The site considered here poses a mixed chemical problem. Arginine-rich stretches lie alongside acidic side chains, exposed backbone and hydrophobic patches, and a binder has to find suitable partners for each while paying the cost of removing water from polar groups. The target is a 4'-phosphopantetheinyl transferase domain-containing protein from Betaproteobacteria, and the binder is a 64-residue miniprotein. Every structure and every effect on binding described here is a computer prediction, not a measurement.

Target sequence: MPERPPAALASADADALAPPAAMIPVPLWPCAVYDQARLLVFGVPLPPDTPRERARLQLRRVLRAVLAARLALAPEQLMLPRQPGRRPRLAPPHDGIGLSLAHAPGLSLLAIHLDGPVGIDLLRTAALPADWQQLARDYLGPARTRQLAALPPEHAAPAFAGHWVALEALLKCHGQPLAEWRDETERRLAACVLRPLALPGDWLGSVVLPGSGGFG

Starting binder: MTLEEFRRAYLGASWDDEPPPAELREALRRFGLDPDAPRSDVGRALHYREFKRLFLAEERRRRR

Predicted structure:
């Protein structure tokens, strides 16, 4: 009968045989929060018709609760001022913590990176507007545009959505507004740590962290 | 405001969390665009394309 190796050797065998999926799980608050390598990721389900202001207030409340518990702080120690037109940012001394929110009808995502910037985004492929091809030409660059044009239509839309959420997550991580494609955009994408999110159905999402070398 | 200033504020990474400033909403309405119509980042990008078209057309008219 084959003998199982000891637990330590079995762990080494598991590492060699089945590396973990690259995807980040997205548990739903309040049941669980993904928390590894000082990156927190979770979803907050909200009714699809929740007004934007109510959703914003709810997400900010949840963010403060989760982060206060994670850092063993009182919520009063986490100041999250409103800054119209700017990404969410804690007041000092916690302003080094990266925050990113993404909002869609029925689901909002929150990412917290304890040691620096982070970006997160999500999109439903069923919710793509009819003329998304113009955005691919404007923002995704010639290589991705050619790839999309070569796909059957039923595959092109999800592929576009995947590229789009990756781009948006990258821009959020760097605090940059969407701008038409340049060679610099490609270099930034290649230099970042991009992780796809494990989401159900036709949801696509990505989380982005800065690369080790820094990228301009 | 310039088109570049509008783009930076309207397509900024925090737009879903913080509403755009009142100046941007007013600028959109001046061109007949509803600042609250987009429901997604993709929708907002398409909305900006239309604003840009109208903005540049008005700039051309003012320079004749």
């Amino acid at each position: 009968m084959p003998e199982r190796p000891p637990a330590a050797l079995a762990s080494a065998d598991a590492d060699a045989l089945a590396p973990p999926a690259a995807m980040i799980p997205v548990p739903l608050w309040p049941c669980a929060v993904y928390d590894q390598a000082r990156l927190l990721v979770f979803g907050v389900p909200l009714p699809p018709d929740t007004p934007r202001e109510r959703a914003r207030l709810q997400l900010r409340r949840v963010l403060r609760a989760v982060l206060a518990a994670r850092l063993a702080l009182a919520p009063e120690q986490l100041m999250l001022p409103r800054q119209p037109g700017r990404r969410p940012r804690l007041a000092p001394p916690h302003d080094g913590i990266g925050l990113s929110l993404a909002h869609a009808p029925g689901l909002s995502l929150l990412a917290i990176h304890l040691d620096g910037p982070v970006g997160i985004d999500l999109l439903r492929t069923a919710a793509l507007p009819a003329d998304w091809q113009q955005l691919a030409r404007d923002y995704l660059g010639p290589a991705r545009t050619r790839q999309l044009a070569a796909l059957p239509p039923e595959h092109a839309a999800p592929a576009f959505a995947g590229h789009w959420v990756a781009l948006e997550a990258l821009l959020k991580c760097h605090g940059q507004p969407l701008a038409e494609w340049r060679d610099e955009t490609e270099r930034r994408l290649a230099a970042c740590v991009l992780r796809p999110l494990a989401l159900p159905g036709d949801w696509l999402g990505s989380v982005v962290l800065p690369g080790s070398g820094g990228f301009g | 405001m310039t088109l570049e200033e509008f783009r930076r504020a309207y397509l900024g990474a925090s737009w879903d969390d913080e509403p755009p400033p009142a100046e941007l909403r007013e600028a959109l309405r001046r061109f007949g665009l509803d600042p609250d119509a987009p429901r997604s980042d993709v929708g907002r990008a398409l909305h900006y394309r239309e604003f840009k078209r109208l903005f540049l057309a008005e700039e051309r008219r003012r320079r004749r």

The binder engages the target through its first helix, the following loop and its third helix. Each round makes several substitutions in the current lead and is compared with it, so an outcome belongs to the whole set.

In round 1, Arg8Gln+Tyr48Glu+Arg49Gln is expected to hurt greatly. Binder Arg8 leaves target Pro177, and Glu48 finds no lasting partner. Arg49, in the third helix, has a hydrogen bond to target Gln134 and a salt bridge to Asp138; neutral glutamine keeps neither, a plausible cost.

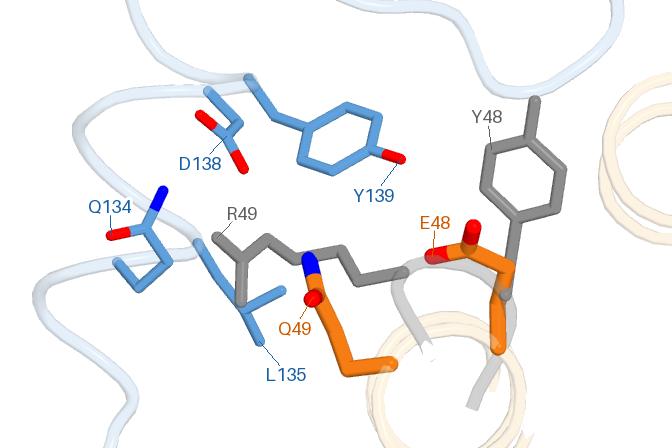
Arg49Gln and Tyr48Glu near target Gln134, Asp138 and Tyr139, with old side chains gray, new ones orange and target residues blue. Dashes in these pictures mark polar contacts in a single prediction; the text counts only contacts that most of the models share.

Round 2, Arg8Pro+Ser14Ala+Tyr48His+Arg49Lys, is strongly disfavored by the calculation. The variant cannot be placed reliably, so explanations are tentative. Proline may distort the first helix, and alanine lacks the hydroxyl with which binder Ser14 bonds to the backbone of target Gly85 and Arg86.

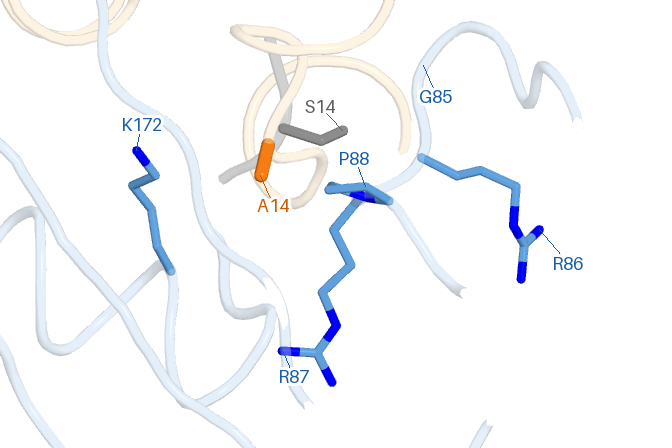
Ser14Ala beside target Gly85, Arg86 and Arg87.

Arg7Leu+Ala13Tyr+Trp15Glu+Pro19Gln, in round 3, is predicted to diminish binding sharply, again without a trustworthy arrangement. Leucine cannot reproduce binder Arg7's side-chain hydrogen bond to the target Leu178 backbone, and tyrosine may crowd target Lys172.

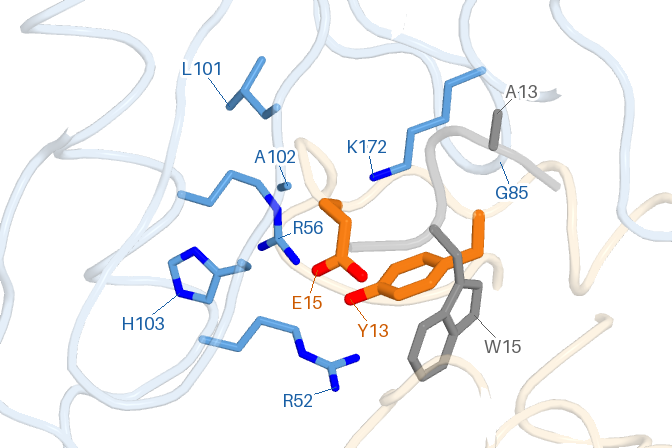
Trp15Glu and Ala13Tyr, overlaid on the earlier pose, near target Arg52, Arg56 and Lys172.

Round 4 makes Ser14Asp+Asp16His+Glu18Asp, and predicted binding is essentially unchanged. Binder position 14 loses its contacts, and the shorter Asp18 keeps a salt bridge to target Arg82 but not Arg60. His16 settles against target Arg52 and His103, perhaps compensating. The starting design remains the current lead.

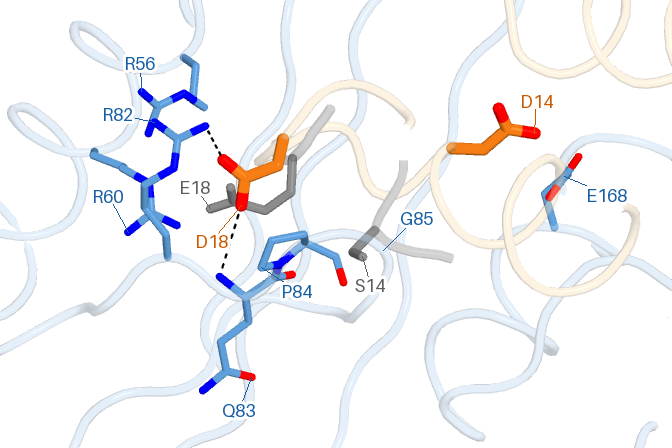
Glu18Asp and Ser14Asp near target Arg60, Arg82 and Gly85.

In round 5, Glu18Ala+Pro19Asp+Arg39Glu+Leu54Arg is predicted to boost binding greatly. Binder position 18 trades its salt bridges for a backbone hydrogen bond to target Arg56. Asp19 forms a salt bridge with that same arginine, while Glu39, in the loop before the third helix, pairs with target Arg52. Position 54 has no steady contact before or after. Placing carboxylates beside these arginines probably explains the gain, and all four substitutions are carried forward.

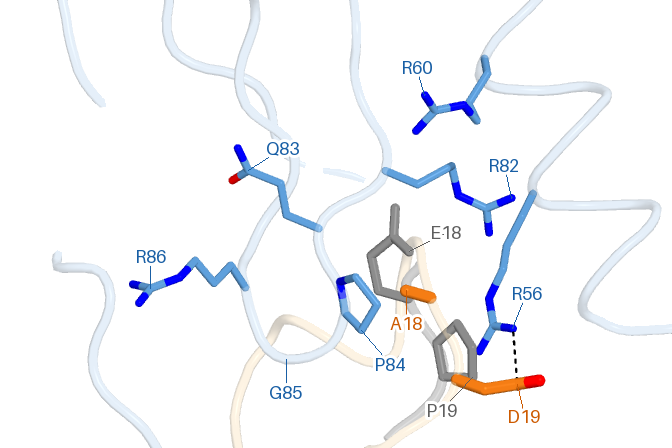
Glu18Ala and Pro19Asp near target Arg56, Arg60 and Arg82.

Round 6, Leu11Phe+Ser14Leu+Trp15Leu, is superior by the score. The binder shifts, and Phe11 covers target Pro177 as well as Leu178, though the backbone hydrogen bond at this position goes. Position 15 gives up a backbone bond to target Arg56 and nestles against Lys172 and Gly175 through Pro177, while Leu14 has no stable contact. Better nonpolar coverage of this target loop is a likely benefit. This variant becomes the current lead.

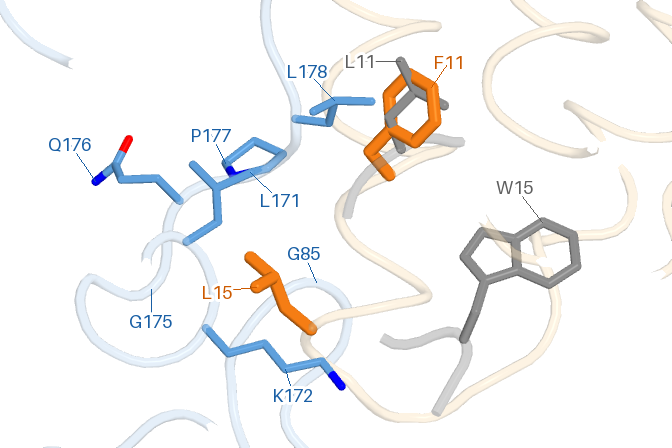
Trp15Leu and Leu11Phe near target Lys172, Pro177 and Leu178, with the old binder overlaid on the new pose.

Arg7Ile+Asp17Gln+Ala45Leu, in round 7, is predicted to destabilize the complex severely, and no dependable structure emerges. The set removes binder Arg7's hydrogen-bonding group, neutralizes the Asp17 charge that pairs with target Arg56 and Arg60, and adds bulk against target Leu135 and Trp164. Any of these could matter.

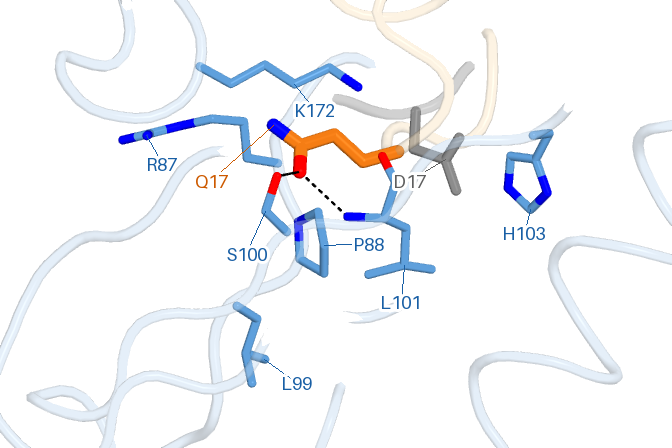
Asp17Gln near target Pro88, Leu101 and His103.

For round 8, Arg7Met+Gly12Val+Asp41Phe is far inferior by the score. Binder Asp41 sits near the acidic target residues Asp121 and Glu168, so removing its charge looks attractive. Phe41 does reach target Leu123, Phe160 and Trp164, but the binder docks differently, with Val12 against target Arg86 and Arg87 and Met7 lacking the bond to Leu178. New hydrophobic contact does not guarantee a better overall fit.

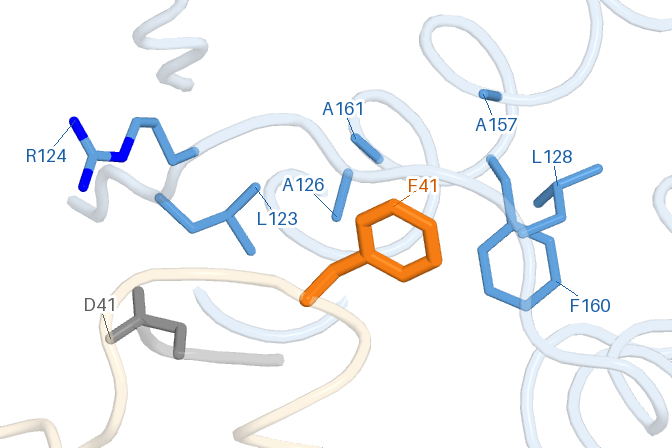
Asp41Phe near target Leu123 and Phe160, with the old binder overlaid on the new pose.

Round 9, Arg8Glu+Phe11Met+Leu46Met, is expected to hurt. All three positions keep their neighbors, so local contacts explain little. Elsewhere, binder Asp17 loses its salt bridge to target Arg60, and Val42 leaves target Leu128.

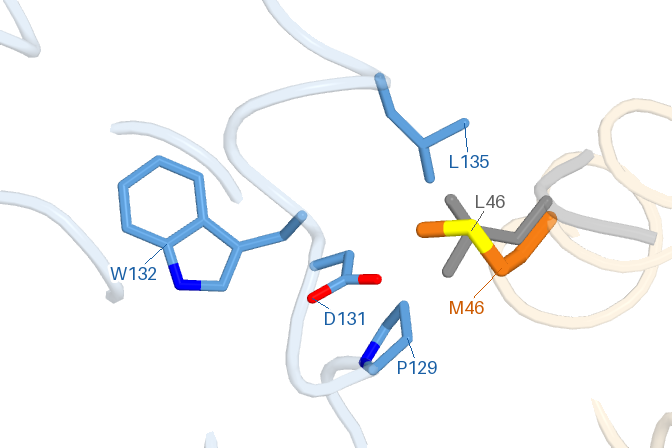
Leu46Met against target Pro129, Asp131 and Leu135.

With Asp17Gly+Ser40Thr in round 10, predicted binding holds about level, and the lead stays. Glycine surrenders the salt bridges to target Arg56 and Arg60, but binder Asp16 takes over both, and Asp19 pairs with target Arg52. Thr40 only grazes target Ala127. Neighboring acids can apparently stand in for one another.

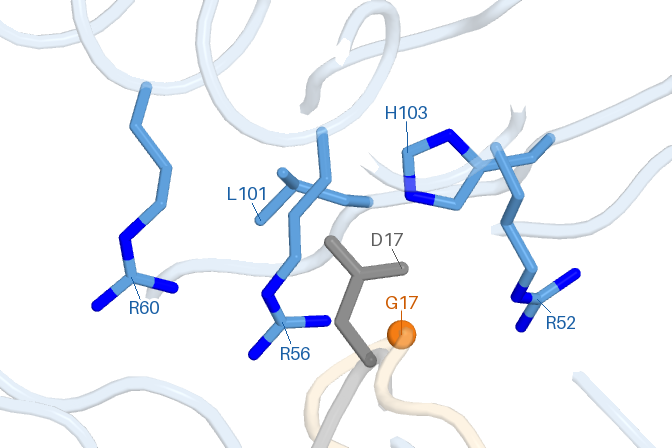
Asp17Gly near target Arg52, Arg56 and Arg60.

The calculation strongly disfavors round 11, Arg7Trp+Phe11Val+Gly12Leu+Val42Trp, and gives no credible docking. Binder Val42 is already surrounded by target Leu123, Leu128, Pro129, Leu135, Phe160 and Trp164, so tryptophan may be too large. The first-helix contacts are also at risk.

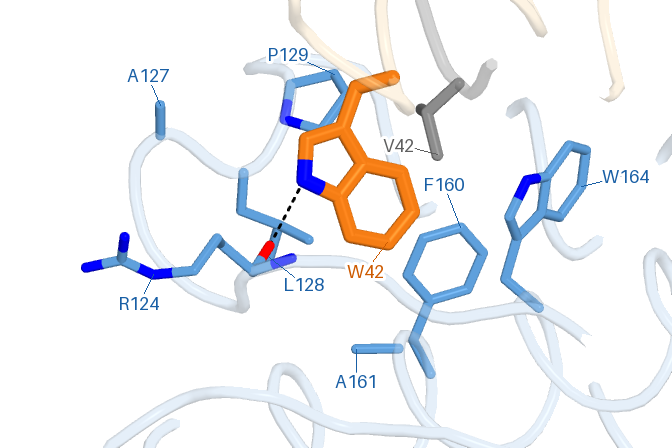
Val42Trp among target Leu128, Pro129, Phe160 and Trp164.

Round 12, Arg7Gln+Phe11Tyr+Ala18Met+Lys52Arg, is predicted to diminish binding greatly, with the placement again uncertain. Binder position 52 retains the positive charge suited to target Glu180. Shortening Arg7 or adding a hydroxyl to Phe11 could disturb the fit at target Pro177 and Leu178, but the cause is unresolved.

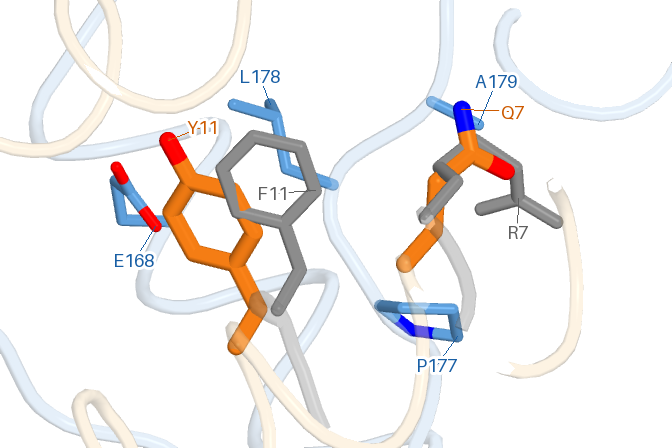
Phe11Tyr and Arg7Gln near target Pro177, Leu178 and Ala179.

In round 13, Asp16Lys+Ala18Glu+Asp41Pro+Ala45Leu is expected to hurt badly. Binder Glu18 pairs with target Arg82, Pro41 touches target Leu123, and Leu45 extends to target Tyr139 and Leu178. However, position 16 loses its links to target Arg60 and Arg82 and brings a positive charge beside Arg86 and Arg87. Repulsion may outweigh the added contacts.

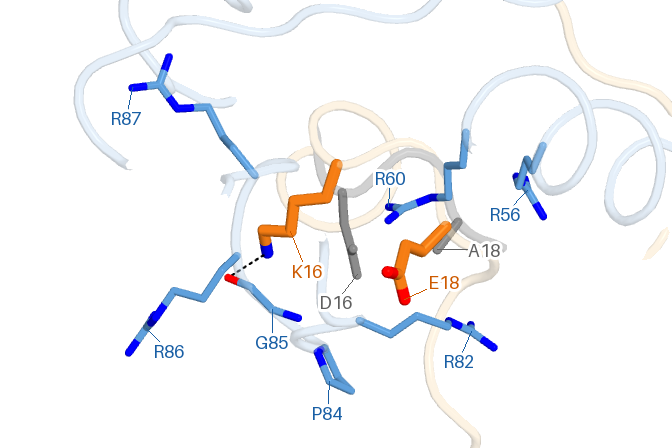
Asp16Lys and Ala18Glu near target Arg82, Arg86 and Arg87.

Gly12Ala+Leu15Tyr+Asp17Gly+Glu26Ala, in round 14, is predicted to destabilize the complex greatly. Tyr15 gains hydrogen bonds to the backbone of target Gly175 and Gln176, and Ala12 meets target Gly85; position 26 stays outside the interface. The binder shifts, and Asp16 leaves target Arg60, Pro84 and Gly85. Since Asp17Gly is tolerated in round 10, added bulk at 12 or 15 is the likelier trouble.

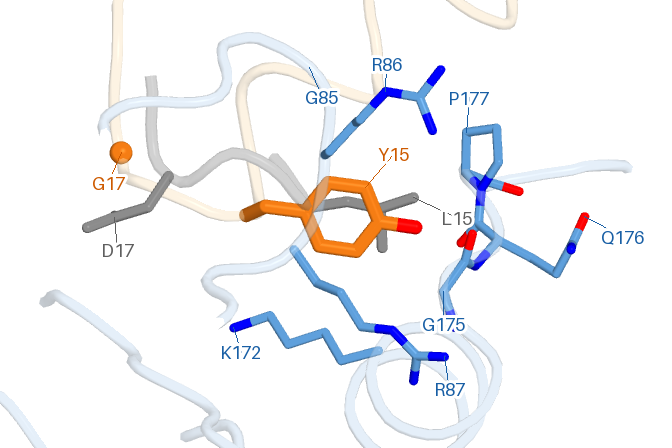
Leu15Tyr and Asp17Gly, with target Arg86, Lys172, Gly175 and Gln176.

Round 15, Arg7Val+Gly12Asn+Leu15Pro, is much inferior by the score. Binder Val7 loses hold of target Leu178, Asn12 only brushes that loop, and Pro15 abandons it for target Arg87. In the shifted complex, binder Asp16 lands near the like-charged target Asp121. The first helix seems to have lost its anchorage.

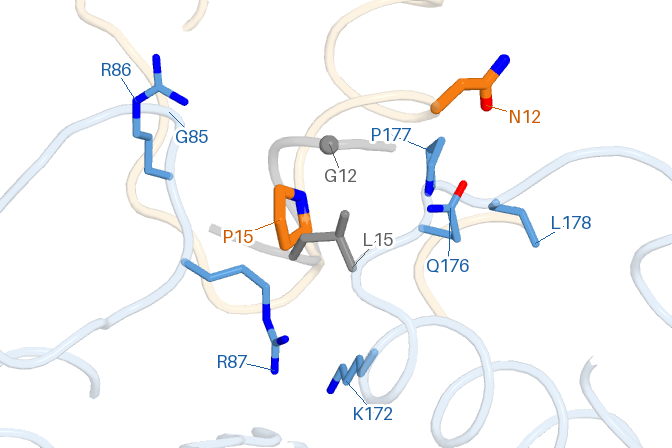
Leu15Pro and Gly12Asn near target Arg87, Pro177 and Leu178.

In round 16, Asp19Asn+Val42Met+Leu46Phe+Arg49Val is disfavored by the calculation. Binder Met42 keeps valine's neighbors, whereas Phe46 loses target Pro129. Asn19 and Val49 forfeit salt bridges to target Arg56 and Asp138, respectively, which may account for the decline.

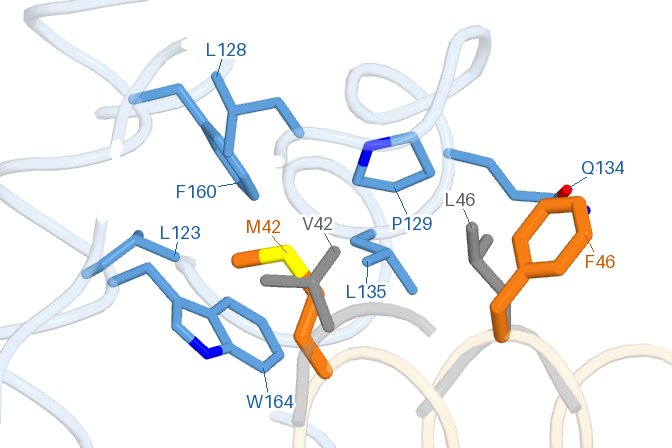
Val42Met and Leu46Phe near target Pro129, Leu135 and Trp164.

Round 17, Leu15Lys+Asp16Glu+Asp41Leu+Leu46Tyr, is predicted to diminish binding steeply. Binder Lys15 leaves the patch around target Lys172, perhaps repelled, and Glu16 loses aspartate's hydrogen bonds and salt bridge despite having the same charge. Leu41 contacts target Glu168 and Leu178, while Tyr46 loses target Leu135.

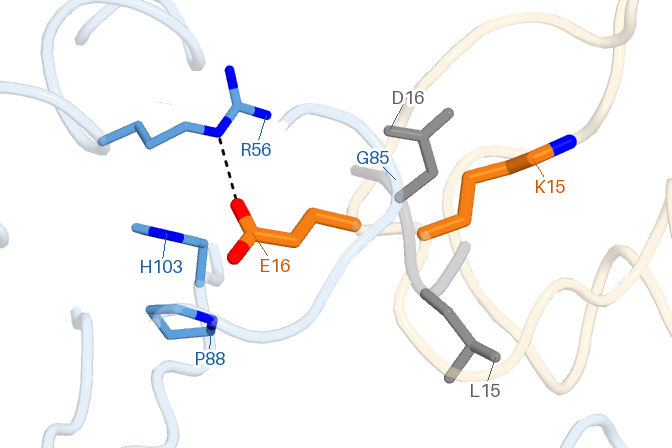
Asp16Glu and Leu15Lys near target Arg56, Gly85 and His103, with the old binder overlaid on the new pose.

In round 18, Leu14Phe+Asp16Asn is expected to help. Binder Phe14 only skims target Arg56. Asn16 gives up the salt bridge to target Arg82 and the bond to Gly85, but keeps its backbone bond to Arg60 and gains hydrogen bonds to the Gln83 and Arg86 backbone. An amide, unlike a carboxylate, can donate to backbone carbonyls, which may suit this loop. Binder Leu15 also gains contact with target Arg86 and Arg87. Both substitutions are kept.

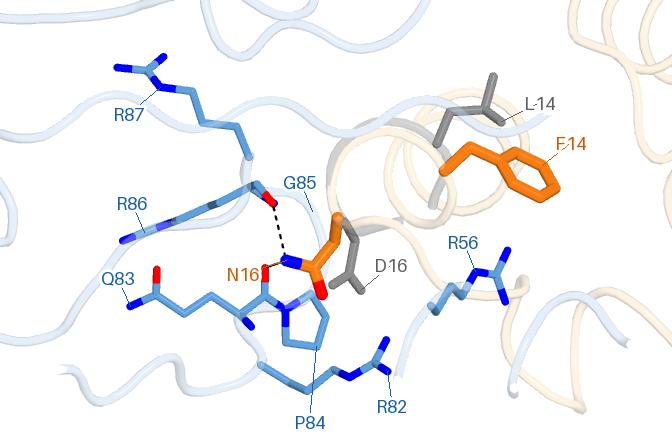
Asp16Asn and Leu14Phe near target Arg56, Gln83, Pro84 and Arg86.

This variant, combining rounds 5, 6 and 18, is the best overall. It is far superior to the start by the score, and its interface is predicted with confidence.

Final binder: MTLEEFRRAYFGAFLNDADPPAELREALRRFGLDPDAPESDVGRALHYREFKRRFLAEERRRRR

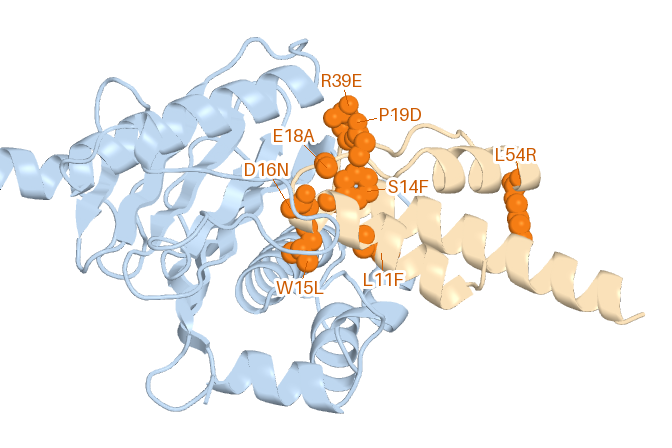
The final complex, with the target pale blue, the binder pale orange and side chains that differ from the start as orange spheres.

The predictions favor a first helix with Arg7 bonding to the target Leu178 backbone, nonpolar Phe11 and Leu15 covering the loop around target Pro177, and glycine at 12. Every set replacing Arg7 or Gly12 fares much worse, although neither is changed alone. They favor a short polar side chain such as asparagine at binder position 16, and acids at 17, 19 and 39 facing target Arg52, Arg56 and Arg60, with some freedom over which acid supplies the charge.

On the third helix, the predictions favor compact nonpolar Val42, Ala45 and Leu46 against the patch around target Leu135 and Trp164, with Arg49 and Lys52 meeting target Asp138 and Glu180. They argue against lysine at binder positions 15 and 16, proline within the first helix, and extra bulk at 42, 45 and 46. Even Asp41, despite its acidic neighbors on the target, appears best retained, since each set with a nonpolar replacement is strongly disfavored.